Design review of a minibinder against a bacterial CMP/dCMP-type deaminase domain-containing protein

Target sequence: MATGMKEKWIQLALRLAEATAPTSTDRYHKVGCAILRQEGSVCGIGFNGQPPGVDLTDDEALHRDFRRRLTTHAESNALAFCKPGEPYLLAVTLPPCDRCLVDAVRYGVKIIVCRPSPEPDTHPVPHELAKRLKVEIRVIERD

Starting binder sequence: GDEKLEEAIEELMKKNLEEMSLEDLIDSLLELKSLSAKSENEEFRKLGKKMAKLIKKYAKIYRAGRIEEIDKEEIIEQLREVIEVKENQ

Predicted complex (target, then binder):
């Protein structure tokens, strides 16, 4: 019984997440996510962004909390294509927030791989929560 | 009065501005602009107008997808001007 993922699937998932990230409309952090089933097939891909048609004042466009409230996360958008129980590996180009981590676990994700944040104090890796939820989370440096 | 403005400035004075992230600097600029614009003190209101011009400039850069062109030193200098006005009160 396999309890992990082959390295080739981890690398594939990270490459897919990186490939979708530039499509994001977010100006500070373009985040991409790819979700694989245990046997390596893709069940979801997504990137972060704001809902279409939202007009923002100059202050609102720059305000961190306001932007983050309007932003749909890459993990959420990728999970939207998955059936519960199908996800196994989630690759994301920025550490997931607590909500995305919990949602991923609800869908059956057992392994999360992410890139390090350039601002780790702002985007900490949720190691403690991942441990309590019994999901593996690994930070993988870019080459 | 200017109780919230003075508290915000005091909190900013505790930080090393050179080590703050761009997002942290912009958050401080937005907060001080809002509070300074409402100040009873004309010097703070004038600085509020200067900060509003910077925010308009940065919003254009942000919307163009060129966030890396925002100069952190420009923001730091503006924040220091606000601190100096408080210190001279």
């Amino acid at each position: 019984m396999a309890t992990g993922m082959k390295e080739k699937w981890i690398q594939l998932a990270l490459r897919l997440a990186e490939a979708t990230a530039p499509t994001s409309t977010d100006r500070y952090h373009k985040v991409g996510c790819a979700i694989l089933r245990q046997e390596g097939s893709v069940c979801g891909i997504g990137f972060n962004g704001q809902p279409p048609g939202v007009d923002l004042t100059d202050d609102e466009a720059l305000h961190r909390d306001f932007r983050r409230r309007l932003t749909t996360h890459a993990e959420s958008n990728a999970l939207a294509f998955c059936k519960p129980g199908e996800p196994y590996l989630l690759a994301v180009t920025l550490p997931p927030c607590d909500r995305c981590l919990v949602d991923a676990v609800r869908y059956g994700v057992k392994i999360i791989v992410c890139r390090p944040s350039p601002e780790p104090d702002t985007h900490p890796v949720p190691h403690e929560l991942a441990k309590r939820l019994k999901v593996e989370i690994r930070v993988i440096e870019r080459d | 009065g200017d109780e919230k403005l003075e508290e915000a400035i005091e909190e900013l004075m505790k930080k090393n501005l050179e080590e703050m992230s761009l997002e942290d600097l912009i958050d401080s600029l937005l907060e001080l602009k809002s509070l300074s614009a409402k100040s009873e003190n004309e010097e703070f209101r004038k600085l509020g107008k200067k900060m509003a011009k910077l925010i308009k400039k940065y919003a254009k850069i942000y919307r163009a997808g060129r966030i890396e062109e925002i100069d952190k030193e420009e923001i730091i200098e503006q924040l220091r001007e606000v601190i100096e006005v408080k210190e001279n009160q």

All structures and effects on binding described here were computed, and none was tested by experiment.

The first design changed the binder from I to V at position 26 and from D to E at position 27, both in helix 2. I26 had grazed target Y28 and L62, while D27 had rested against target R64 in a salt bridge. The pair made no appreciable difference in silico and was not kept. Both replacements were conservative, but the modeled complex was too uncertain to show whether the contacts survived.

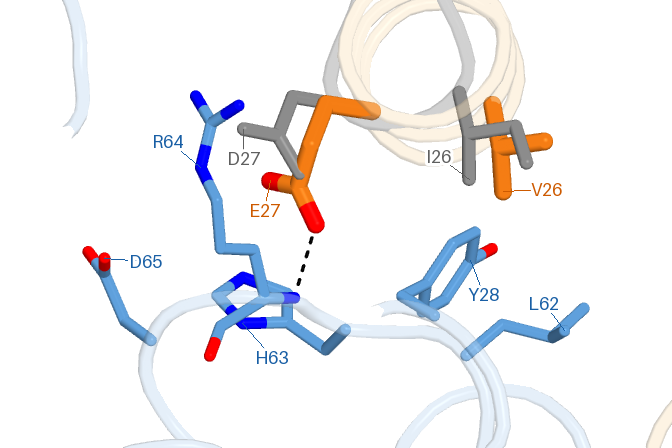
D to E at position 27 and I to V at position 26, with old side chains gray, new ones orange, and target Y28, L62, H63 and R64 blue. Dashes in these pictures mark polar contacts in a single prediction; only those that persist from model to model count as bonds in the text.

The next design replaced A with F at position 59 in helix 3, where the alanine had sat against target D58 and L62. It was less likely to bind than the start, by the model. No reliable arrangement emerged, possibly because a phenyl ring could not fit where a methyl group had been.

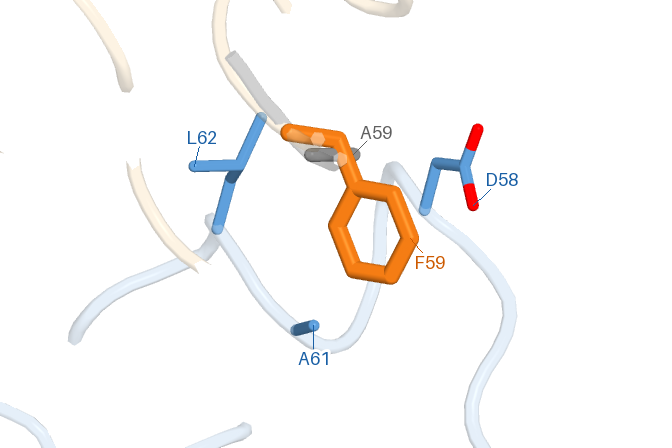
A to F at position 59, with target D58, A61 and L62.

D to W at position 27 was tried with K to Y at position 33. These helix 2 residues had formed salt bridges with target R64 and D59, respectively. The design underperformed the start in silico and could not be placed with confidence. Lost charge pairing or added bulk at either site could have been responsible.

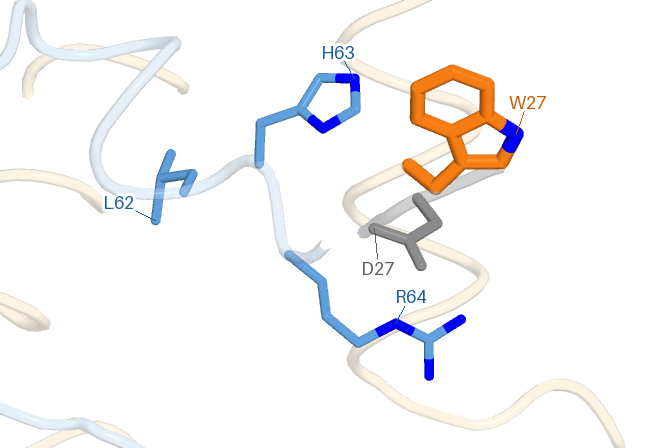
D to W at position 27, with target L62, H63 and R64.

N to D at position 16 altered a binder loop residue with no lasting target contact. The replacement was predicted to be tolerated, without gain, and was left behind. The aspartate did not engage the target either, which probably explained the indifference.

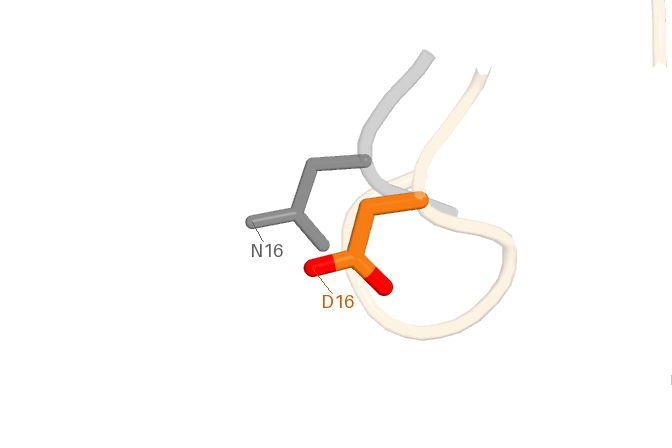
N to D at position 16, with no target residue near enough to draw.

D to S at position 27 shortened the side chain that had leaned on target R64 and paired with its charge. The model rated this design about as likely to bind as the start, which remained the best design so far. S27 made no steady contact. Binder E23 lost its backbone hydrogen bond to target R64 and its salt bridge to R68, and binder D24 lost its bridge to R64. In exchange, binder E23 and Y62 gained hydrogen bonds to target Y28 and R67, respectively, and binder I55 met target L62. The gains may have offset the losses.

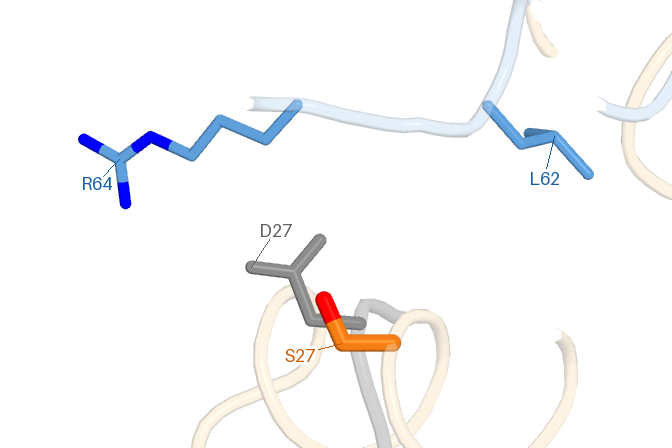
D to S at position 27, with target L62 and R64.

In helix 4, K to R at position 72 changed a residue that had no steady hold on the target. Predicted binding stayed level, and the replacement was not adopted. The arginine preserved the charge and likewise found no partner.

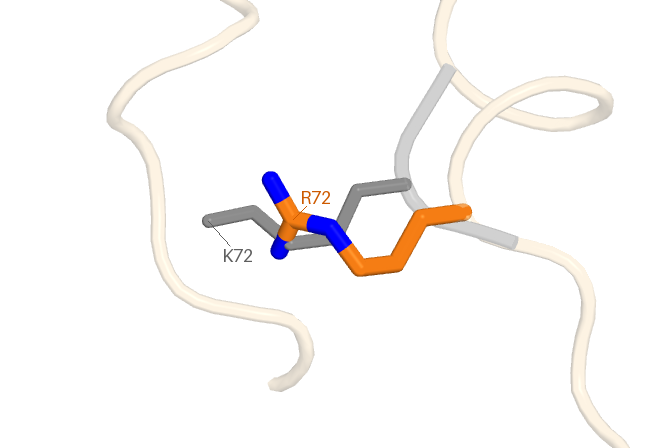
K to R at position 72, with no target residue near enough to draw.

K to G at position 33 removed the side chain that had bridged to target D59. This was predicted to impair binding. The model settled on no dependable complex, so the cause could have been the missing salt bridge, the tendency of glycine to loosen a helix, or both.

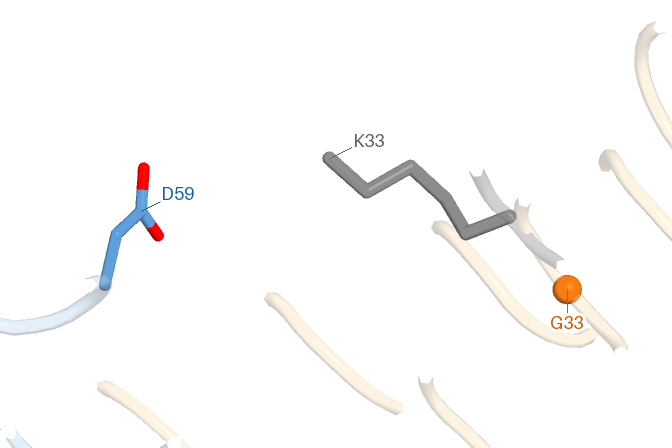
K to G at position 33, with target D59.

Another design took L to M at position 30, where the helix 2 leucine had nestled among target D59, L62 and H63. It underperformed the start in silico, and its placement was uncertain. Since methionine is also hydrophobic, the site may have preferred a compact, branched side chain to a long, flexible one.

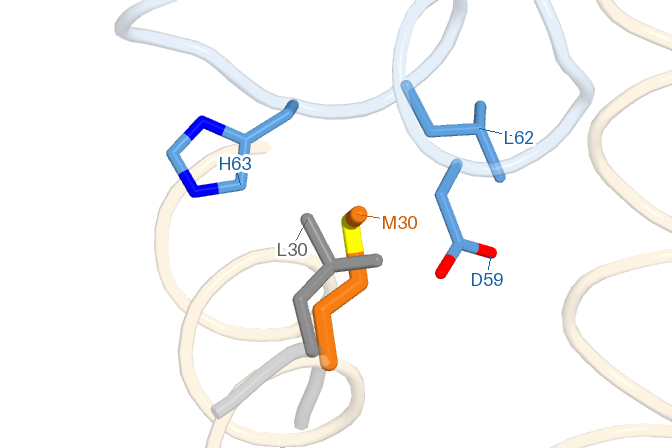
L to M at position 30, with target D59, L62 and H63.

G to D at position 65 added a side chain in the loop after helix 3, where the glycine had only brushed target R27. This design was far more likely to bind, by the model, and became the best design so far. Binder D65 lay against target R27 and formed a salt bridge with target K30, although binder E23 lost its backbone hydrogen bond to target R64. The likely benefit was a negative charge beside a positively charged target loop.

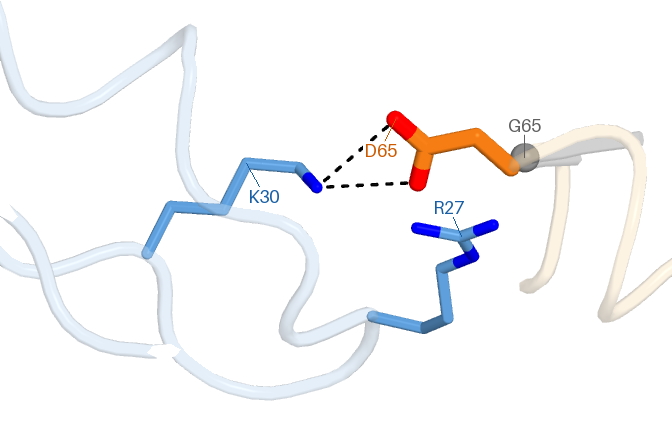
G to D at position 65, with target R27 and K30.

With binder D65 retained, the next design combined D to S at position 27, L to V at position 30 and I to V at loop position 67. D27 had held target R64 through packing, a salt bridge and a hydrogen bond to its backbone. L30 had touched target D59, L62 and H63, and I67 had touched target Y28. The combination was predicted to improve binding, and all three replacements were carried forward. S27 kept the backbone bond and met target H63, V30 contacted target D59, H63 and F66, and V67 skimmed target R27 and Y28. Binder Y58 reached target L62, while binder Y62 gained a hydrogen bond to the backbone of target R27 and left target R67. Smaller side chains may have let the surfaces settle together, but no single replacement could be credited.

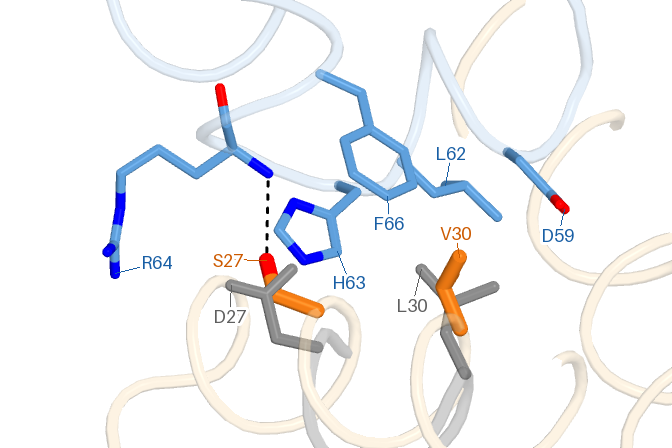
L to V at position 30 and D to S at position 27, with target D59, L62, H63, R64 and F66.

I to V at position 55 was paired with D to A at position 65. I55, in helix 3, had pressed on target L62, and D65 had by then formed salt bridges with target R27 and K30. The pair was predicted to be severely damaging relative to the best design so far. V55 made only glancing contact with target D58, D59 and L62, and A65 still touched R27 but could form no bridges. Binder V30 gained contact with target L62. Lost charge pairing was a plausible cause, though thinner packing at position 55 may have contributed.

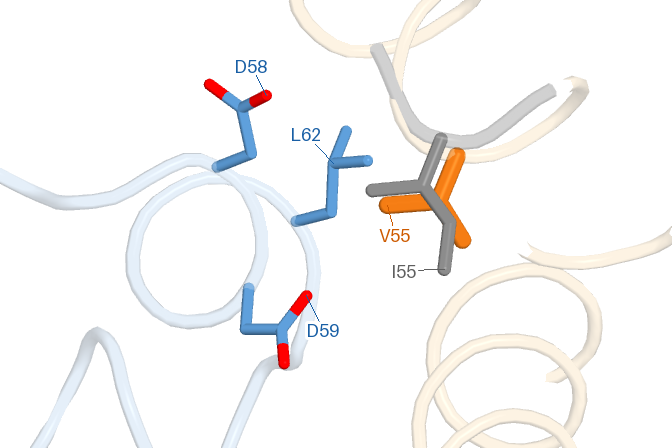
I to V at position 55, with target D58, D59 and L62.

V to K at position 30 put a charge where the valine had contacted target D59, H63 and F66. By the model, this made the design much less likely to bind. No trustworthy complex was obtained. As with methionine, a long side chain seemed ill suited here, and partly burying a charge may have added to the cost.

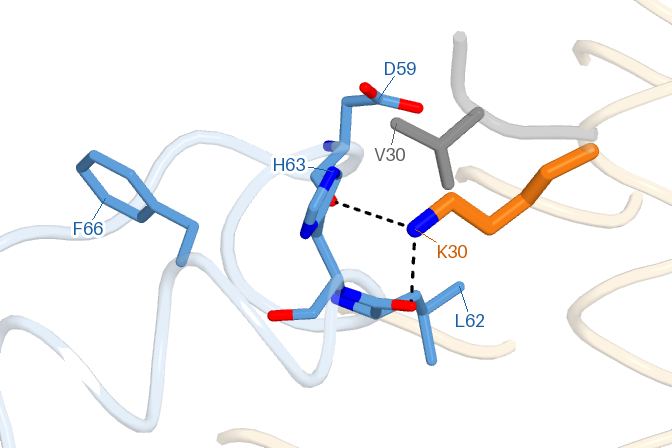
V to K at position 30, with target D59, L62, H63 and F66.

The following design introduced I to Y at position 55 and V to Y at position 67. I55 had lain on target L62, and V67 had lightly touched target R27 and Y28. It underperformed by a wide margin in silico and had no well-defined position on the target. Crowding by either ring was a possible reason.

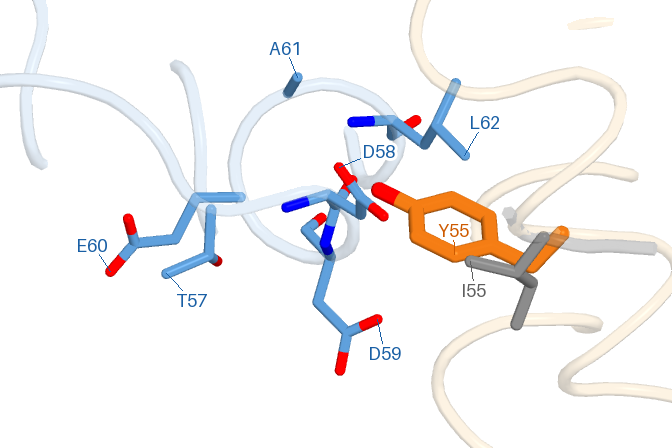
I to Y at position 55, overlaid on the earlier design's pose, with target D58, D59, A61 and L62.

E to S at position 23 came together with D to M at position 65. E23, in helix 2, had rested on target Y28 and R64 and bridged to target R64 and R67, while D65 had paired with target R27 and K30. These replacements were predicted to impair binding greatly. The new contacts could not be established, but removing acids that faced basic target residues was the probable cause.

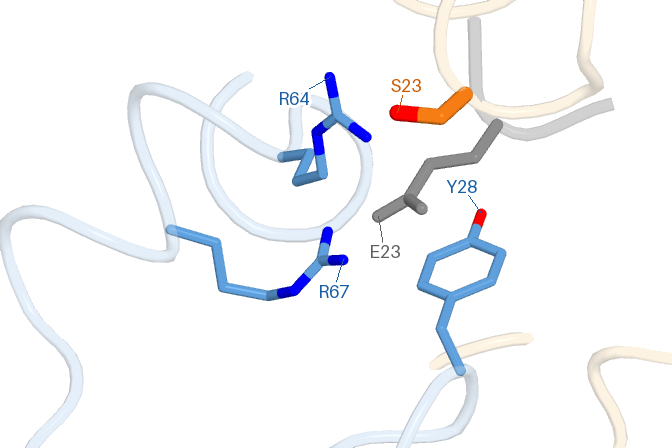
E to S at position 23, with target Y28, R64 and R67.

I to S at position 26 was combined with L to M at position 54. I26 had been in contact with target L62, whereas L54, in helix 3, had no steady target partner. The design outperformed the best design so far in silico and took its place. S26 still touched target L62 and now hydrogen bonded to its backbone, while M54 stayed out of the interface. Binder L22 and V30 gained packing on target Y28 and L62, respectively, and binder E23 gained a hydrogen bond to target H29. Binder A59 and Y62 drew away from target L62, and binder R63 lost its bond to the backbone of target T57. The serine's new bond offered the more direct explanation, but neither replacement was tested alone.

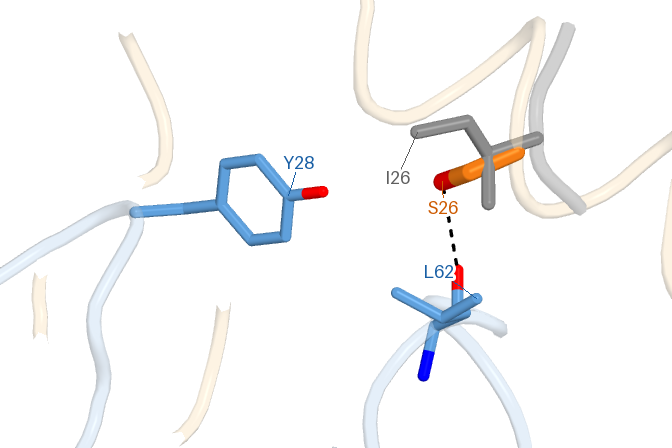
I to S at position 26, with target Y28 and L62.

I to W at position 55 enlarged a residue that now sat against target D58 and L62. The replacement was predicted to be highly damaging. W55 touched target D58, D59 and L62, but binder S26 lost its bond to the L62 backbone, and binder E23 lost its hydrogen bond to target H29 and its bridge to target R64. New contacts from binder E23 to target R68 and binder R63 to target D58 did not compensate. The large ring probably nudged helix 2 out of register.

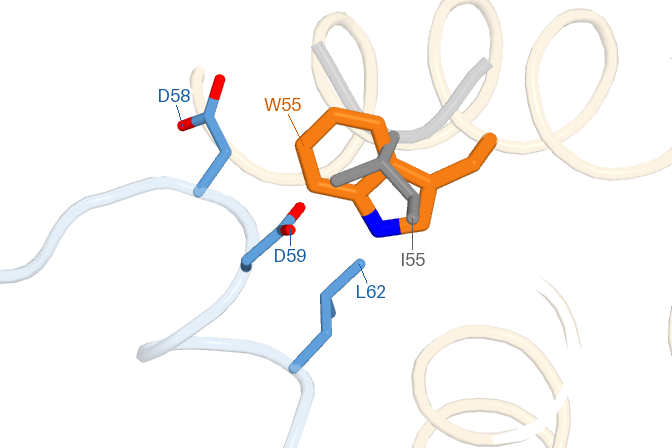
I to W at position 55, with target D58, D59 and L62.

E to K at position 23 was tried with I to L at position 55. E23 had engaged target Y28, H29, R64 and R67, and I55 had touched target D58 and L62. The model judged this design less likely to bind than the best design so far. K23 kept the Y28 and H29 contacts but brought a positive charge close to target R64, and L55 retained only target L62. Binder L22 left target Y28 and binder D65 lost its bridge to target R27, although binder Y62 gained contacts with target R27 and L62. Repulsion was a reasonable explanation, but the leucine's share was unknown.

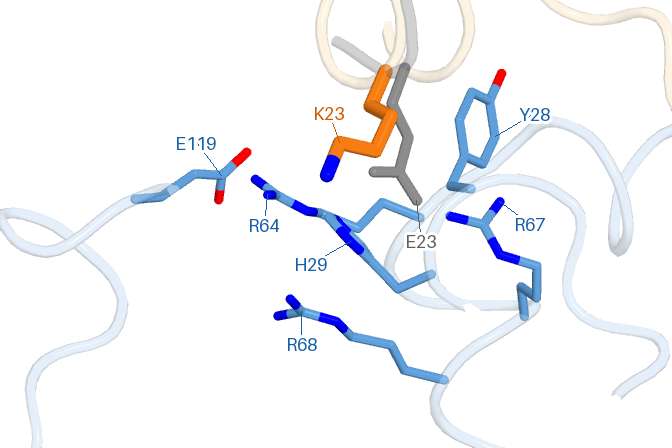
E to K at position 23, with target Y28, H29, R64, R67 and R68.

The best design overall carried S26, S27, V30, M54, D65 and V67 and was far more likely to bind than the start, by the model, with a confidently predicted interface.

Its sequence was: GDEKLEEAIEELMKKNLEEMSLEDLSSSLVELKSLSAKSENEEFRKLGKKMAKMIKKYAKIYRADRVEEIDKEEIIEQLREVIEVKENQ

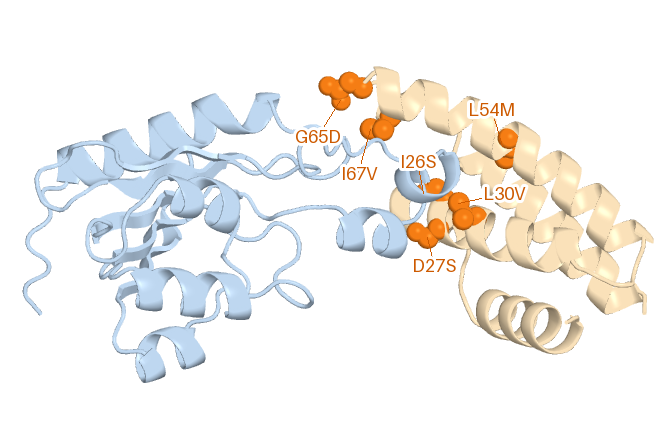
The whole complex, with the target pale blue, the binder pale orange and side chains that differ from the start as orange spheres.

The predictions favored a binder that matched the target's charges. The clearest evidence was for an acid at binder position 65, facing target R27 and K30. An acid at position 23, facing target R64 and R67, also appeared favorable, although it was changed only alongside other residues. Binder K33 and R63 answered target D59 and D58, and binder Y62 covered target R27, Y28 and A61, but positions 62 and 63 were never varied.

Around target L62 and H63, the predictions favored compact binder side chains: serines at positions 26 and 27 that could bond to the target backbone, valine at 30, isoleucine at 55 and alanine at 59. The serines and valine brought gains only in combined replacements. The changes to avoid, by the model, were large aromatics at 55 or 59, long flexible side chains at 30, and removal or reversal of the charges at 23, 33 and 65.